Target, a PaaI family thioesterase from an unclassified Iodobacter: MVISPYLPEGATGFTTIELKSNHLGTARAGIVSCTAKVAHQGKTTQVLDAVVSHQETRKTIALFRCTQMILYPK

Starting design, a 93-residue minibinder: SSSSEEEFALYVLDLAMEPLAEAKKNGEDIEEVAKELMQELMRELEEADEDSDELIALALAAAATAFAQVNRMNGDGEGEVTFDFEIKDGDSS

Predicted complex (target, then binder):
């Protein structure tokens, strides 16, 4: 009996059902910063957002959203 | 966005989840493990001549997303993380 600590109890895995990205800028060198967050964490659905920015210029490079469905054995 | 970029982002996300989750369980520095993963991905992209600005940004976003998920493991982390990575341009420097 195995419990996955990063998934809800009873879950057997996840599958990504939607992923979107938008490329808004470019960066060829320097520090690239990404802030990622769990925008929603439910029993059957998780939504994660990320914003990638170039630290030196403060420009947004990319937007990212991932929607996951949590799988259960039923 | 394109389906090949989406497939790459999914690959990175899936690749990152297990090493980061193991690092969290072992009390290791998750951010450092994420940086090592990004360095390895950068080497792979460079060898394949696929180190475009778009793919690098997607790899970072996917790795940071995995980091945020793992950071919530065991309920003791915040659901928001900031992850910085230094890109060294290979085209003259």
């Amino acid at each position: 009996m195995v419990i996955s600590p990063y998934l809800p109890e009873g879950a057997t895995g996840f599958t990504t059902i939607e992923l979107k990205s938008n490329h808004l800028g470019t960066a060829r060198a320097g520090i690239v910063s990404c802030t990622a967050k769990v925008a929603h964490q439910g029993k059957t659905t998780q939504v994660l957002d990320a914003v990638v920015s170039h630290q030196e210029t403060r420009k947004t490079i990319a937007l990212f959203r991932c929607t996951q469905m949590i799988l259960y054995p039923k | 966005s394109s389906s090949s970029e989406e497939e790459f982002a999914l690959y990175v996300l899936d690749l990152a989840m297990e090493p980061l989750a193991e690092a969290k369980k072992n009390g290791e520095d998750i951010e450092e493990v994420a940086k090592e993963l990004m360095q390895e991905l950068m080497r792979e992209l460079e060898e394949a001549d696929e180190d475009s600005d778009e793919l690098i940004a997607l790899a970072l976003a996917a790795a940071a997303t995995a980091f945020a998920q793992v950071n919530r493991m065991n309920g003791d982390g915040e659901g928001e993380v900031t992850f910085d990575f230094e890109i060294k341009d290979g085209d003259s420097s």

The site is a β-sheet and its neighboring loops. Binder strand 1 and its flanking residues pair with the sheet's edge, from target Gly30 to Val38. Binder helices 1 and 3 cover the sheet's face, including target Leu19, Leu48 and Phe64. All structures and effects on binding here are a model's predictions, presumably reasonable but not measured.

Each variant makes replacements in the reference, the best binder so far, which is initially the starting design.

## Variant 1

What does p.Glu54Leu + p.Leu60Phe + p.Asp89Met do to binding?

Result: The variant is predicted to bind far worse. In binder helix 3, Leu54 still meets target His23, while Phe60 adds target Ser33 to its contacts with Val32 and Cys34. Binder loop residue 89 trades a salt bridge with target Arg28 for packing and a backbone hydrogen bond. Lost charges or added bulk could be responsible, but no replacement can be singled out.

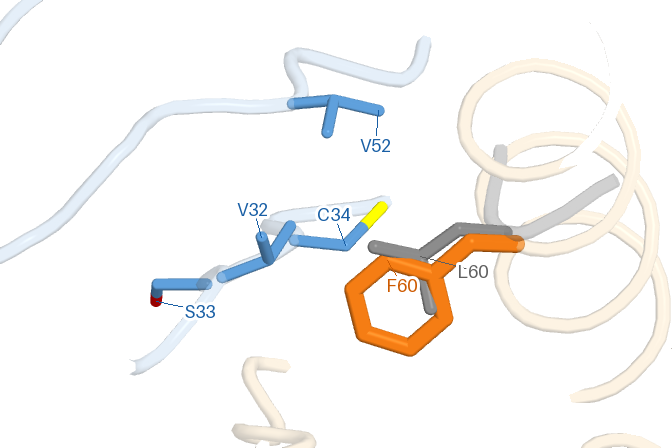
Binder p.Leu60Phe, with the old side chain gray and the new one orange, beside target Val32, Ser33, Cys34 and Val52 in blue. Dashes in these pictures mark polar contacts in a single prediction; the description keeps to bonds found in a majority of the models.

## Variant 2

How does the loop replacement p.Asp89Pro fare?

Result: Predicted binding is about the same, so the reference stays. Binder Pro89 rests against target Ala29 and gives up the salt bridge with Arg28, suggesting that this charge pair is dispensable.

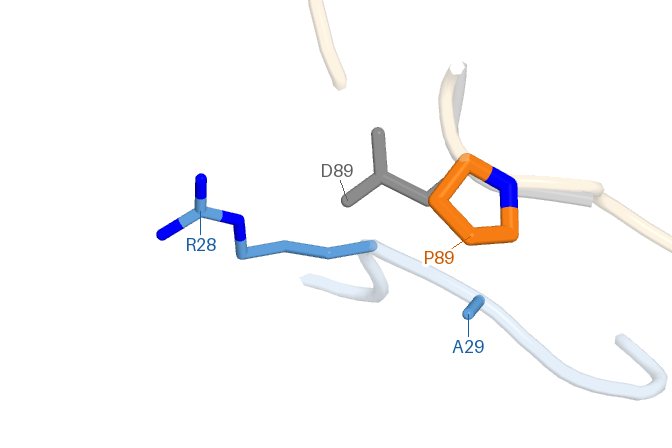
Binder p.Asp89Pro with target Arg28 and Ala29.

## Variant 3

What follows from p.Gly79Asp, just before strand 1?

Result: It is computed to be roughly neutral and is not kept. Either residue forms a hydrogen bond with target Val38, backbone to backbone, which needs no particular side chain. Binder Arg72 also gains contact with that valine.

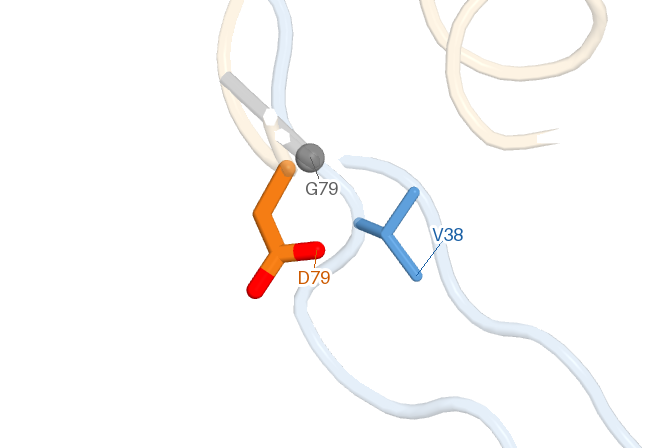
Binder p.Gly79Asp beside target Val38.

## Variant 4

Does reversing a charge in helix 2 with p.Glu47Arg matter?

Result: The variant is predicted to bind about as well as the reference, which stays. Neither side chain has a lasting target contact. New contacts elsewhere, binder Arg72 with target Gln41 and binder Ile87 with target Ala27, bring no evident benefit.

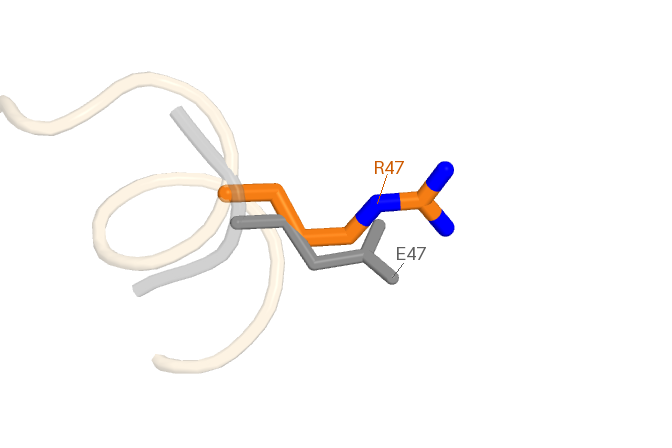
Binder p.Glu47Arg, with no target residue near enough to draw.

## Variant 5

What happens when p.Val12Ala shortens a side chain in helix 1?

Result: Computed binding is essentially unchanged, and the valine stays. Neither residue steadily touches the target, which probably explains the indifference.

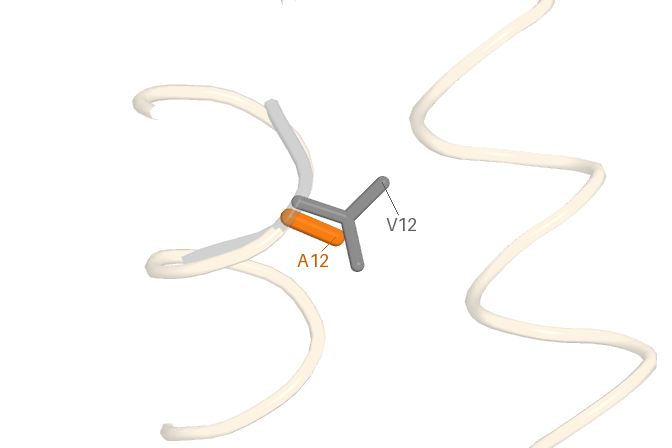
Binder p.Val12Ala, too far from the target for any of its residues to appear.

## Variant 6

How does p.Asp53Ser + p.Asp76Arg + p.Phe85Ile compare?

Result: It is predicted to bind better and becomes the reference. In binder helix 3, Ser53 keeps contact with target Thr26 and exchanges the salt bridge to Arg28 for a hydrogen bond to the Ala27 backbone, an interaction suited to a small hydroxyl side chain. Binder Ile85 preserves strand pairing with target Val32, while binder loop position 76 has no steady contact before or after.

Binder Glu6 leaves target Leu19, and binder Asp84 loses its hydrogen bond to target Ser33. The credit belongs to the three replacements together.

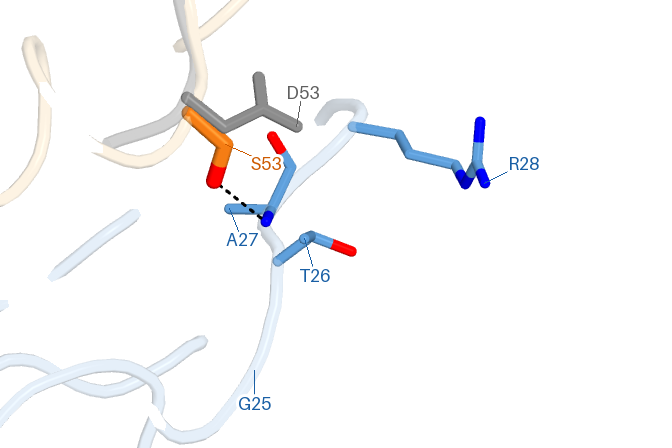
Binder p.Asp53Ser with target Gly25, Thr26, Ala27 and Arg28.

## Variant 7

What is the effect of p.Ala61Met in helix 3?

Result: The replacement is computed to be unfavorable. Binder Ala61 touches target Phe64, whereas methionine also reaches target Ala50, Val52, Ala62 and Leu63. More contact need not mean a better fit: the long side chain may crowd a spot where the helix lies close to the sheet.

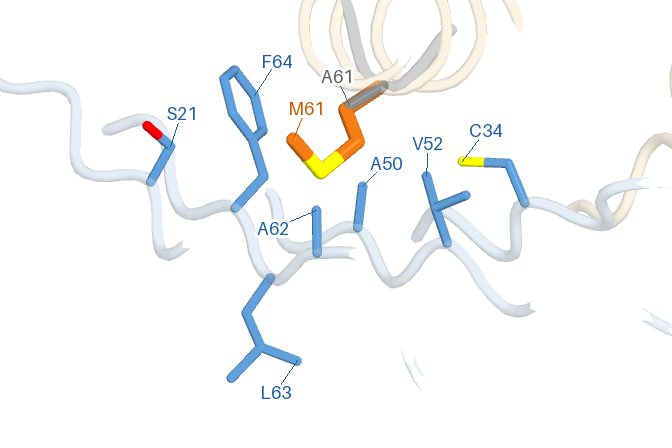
Binder p.Ala61Met among target residues including Ala50, Val52, Ala62, Leu63 and Phe64.

## Variant 8

Where does p.Glu54Asp + p.Glu80Gln + p.Asp89Asn leave the design?

Result: This variant is predicted to bind far worse. Binder residue 54 still meets target His23, binder strand residue 80 still meets target Thr35 and Lys37, and binder residue 89 remains peripheral. Binder Leu60 loses contact with target Val32. Removing a negative charge beside target Lys37 may contribute, but the contacts do not explain so large a drop.

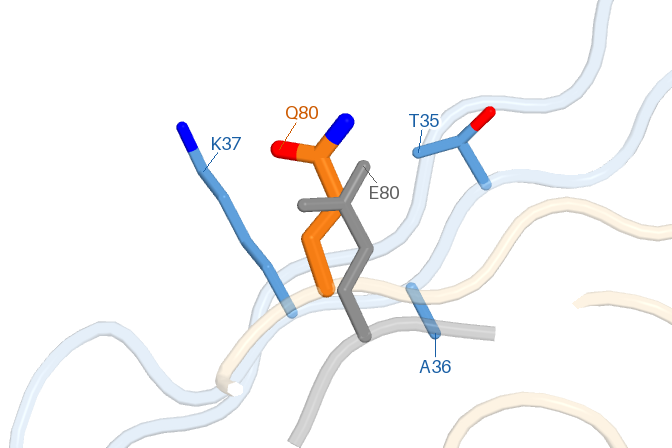
Binder p.Glu80Gln with target Thr35, Ala36 and Lys37.

## Variant 9

What does p.Gly79Asp do in the current reference?

Result: This time it is computed to be unfavorable. The backbone bond to target Val38 survives, but among other shifts, binder Ala9 leaves target Leu19 and binder Ser53 loses its bond to target Ala27. The cause is unclear, yet a replacement tolerated in one background can evidently be costly in another.

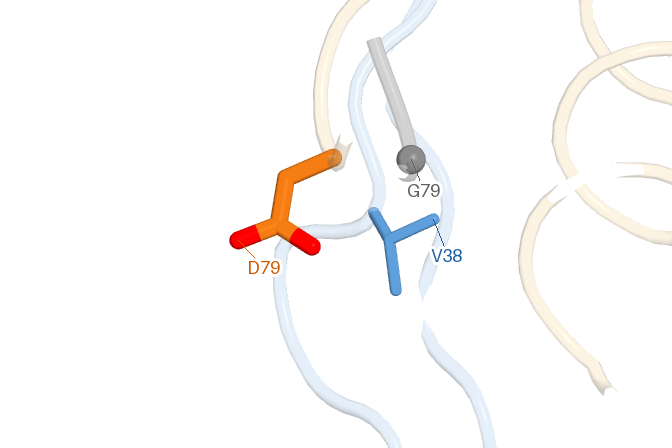
Binder p.Gly79Asp next to target Val38.

## Variant 10

How does the design respond to p.Gly79Tyr + p.Asp84Met + p.Asp89Tyr, in and around strand 1?

Result: The combination is computed to be strongly unfavorable. Binder Tyr79 adds packing against target Val38, and binder Met84 retains the contacts with target Ile31 and Ser33. Binder Tyr89 now lies against target Arg28 and bonds to its backbone. Meanwhile binder Ser53 loses target Thr26 and Ala27, so the added bulk may collectively shift how the binder sits.

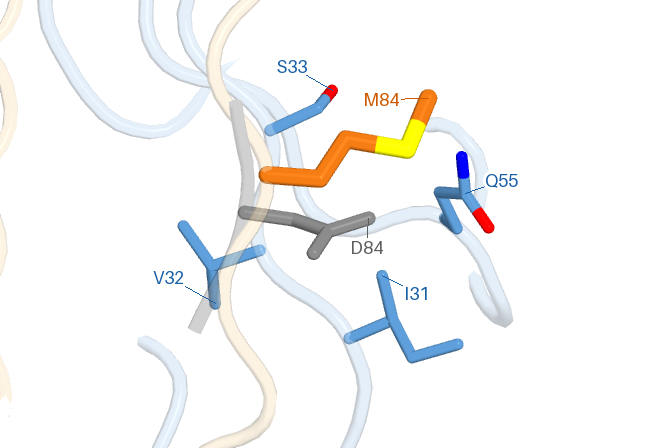
Binder p.Asp84Met with target Ile31, Val32, Ser33 and Gln55.

## Variant 11

What comes of p.Ala62Asn in helix 3?

Result: The design is predicted to bind far worse. Binder Ala62 only grazes target Phe64, and with asparagine the model cannot place the binder reliably, leaving no new contacts to interpret. A larger, polar group may fit poorly beside this hydrophobic patch.

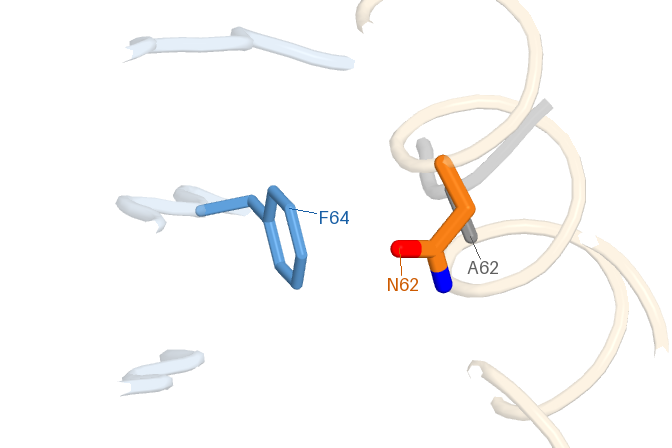
Binder p.Ala62Asn near target Phe64.

## Variant 12

And what of p.Ala62Phe at the same position?

Result: It too is computed to be highly unfavorable. Binder Phe62 reaches target Leu19 and Phe64, but binder Leu10 and Met17 lose target Leu19 and Phe14, respectively. Since polar and hydrophobic replacements both fare badly, size is the likely constraint.

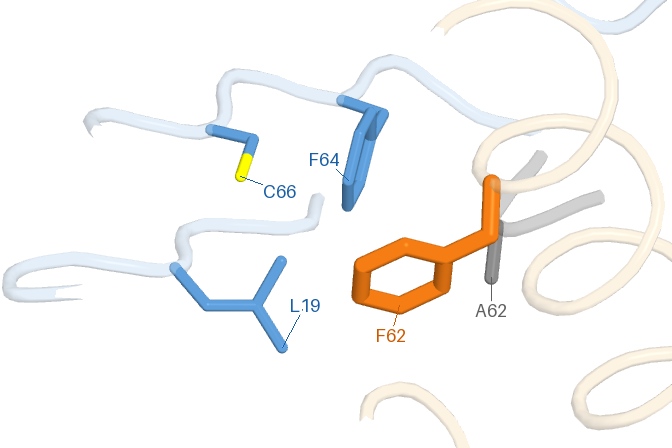
Binder p.Ala62Phe with target Leu19, Phe64 and Cys66.

## Variant 13

How does p.Ala9Leu + p.Ala57Ile + p.Gln69Asp, spanning helices 1 and 3, turn out?

Result: It is predicted to bind much worse. Binder residue 9 switches from target Leu19 to Phe64, and binder Ile57 presses against target Val52 and Ile61, which alanine only brushed. Binder residue 69 exchanges contact with target Tyr6 and a hydrogen bond to Gln68 for contact with Leu48 and a bond to Gln46. Crowding and a charge beside leucine are both plausible causes.

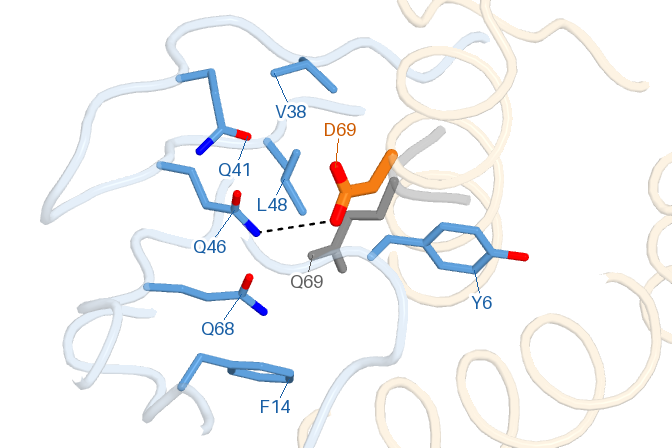
Binder p.Gln69Asp amid target residues including Tyr6, Gln46, Leu48 and Gln68.

## Variant 14

What is the outcome of p.Ser53Asp + p.Ala68Ile + p.Asp84Asn?

Result: The set is computed to be strongly unfavorable. Binder Asp53 loses the bond to target Ala27 without regaining its original salt bridge. In binder helix 3, residue 68 moves its contact from target Ala36 to Lys37. Binder Asn84 keeps its packing and adds a hydrogen bond to target Ser33. This variant alone cannot apportion the loss.

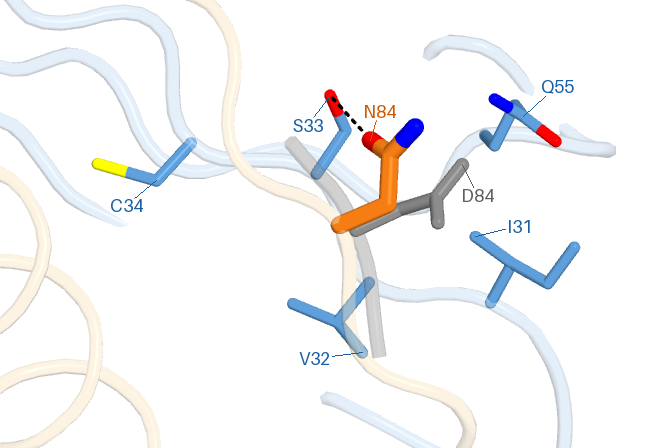
Binder p.Asp84Asn with target Ile31, Val32, Ser33, Cys34 and Gln55.

## Variant 15

What does p.Ala68Ile do alone?

Result: The variant is predicted to bind better and becomes the reference. Like alanine, binder Ile68 contacts target Ala36, and its branched hydrophobic side chain probably fills that space more fully. Binder Glu6, Ala9 and Gln69 gain packing with target Leu19, Phe64 and Gln68, respectively.

Binder Ser53 loses its contacts with target Thr26 and Ala27, so these appear inessential. The drop in variant 14 presumably comes from its other replacements or from the combination.

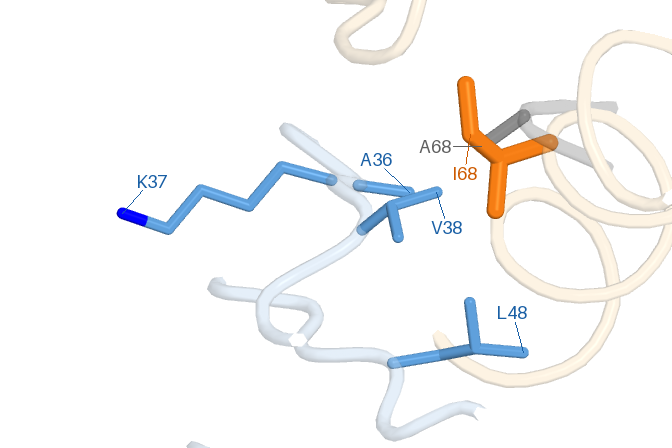
Binder p.Ala68Ile with target Ala36, Lys37, Val38 and Leu48.

## Variant 16

How does helix 3 take p.Ala61Met + p.Thr65Val + p.Gln69Leu?

Result: This design is predicted to bind worse. Binder Met61 again spreads across the sheet, and binder Val65 keeps threonine's contacts with target Leu48 and Phe64. Binder Leu69 retains target Leu48 but loses Phe14 and the hydrogen bond to Gln68. The methionine is a suspect, given variant 7, though the lost polar bond may also matter.

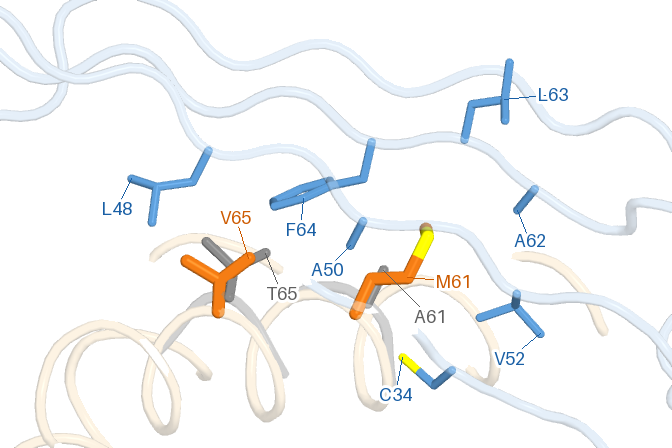
Binder p.Ala61Met + p.Thr65Val with target residues including Leu48, Ala50, Val52 and Phe64.

## The resulting design

The best design carries p.Asp53Ser + p.Ala68Ile + p.Asp76Arg + p.Phe85Ile. It has a confidently modelled interface and is predicted to bind far better than the start.

Final sequence: SSSSEEEFALYVLDLAMEPLAEAKKNGEDIEEVAKELMQELMRELEEADEDSSELIALALAAAATAFIQVNRMNGRGEGEVTFDIEIKDGDSS

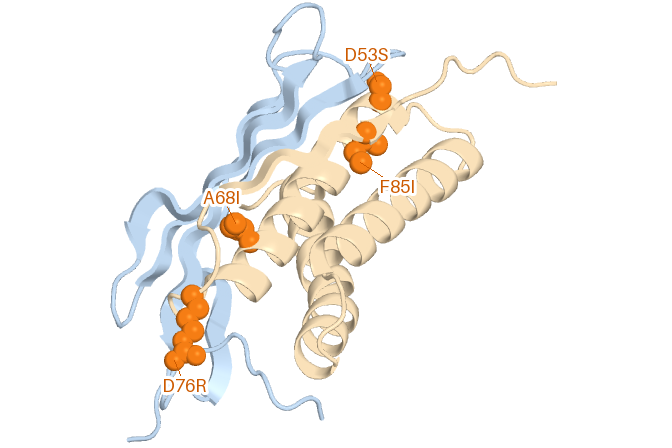
The final complex, with the target pale blue, the binder pale orange and side chains that differ from the start as orange spheres.

The predictions favor a binder that pairs with the sheet's edge and covers its face. Binder positions 79, 81, 83, 85 and 87 supply the backbone pairing. On the face, hydrophobic binder Leu10 covers target Thr16 and Leu19, and binder Met17 covers target Tyr6 and Phe14. Polar binder Gln69 and Arg72 form hydrogen bonds with target Gln68 and Gln41, and acidic binder Glu80 lies beside target Lys37.

Within the binder, the predictions favor a branched hydrophobic isoleucine at 68, small alanines at 61 and 62, and glycine at 79. Ser53, Arg76 and Ile85 are supported only as a group. They disfavor enlarging 61 or 62, even when that adds contacts. Less certainly, because those replacements come in combinations, they also disfavor replacing Glu54, Gln69 or Glu80, or adding several bulky side chains around the pairing strand.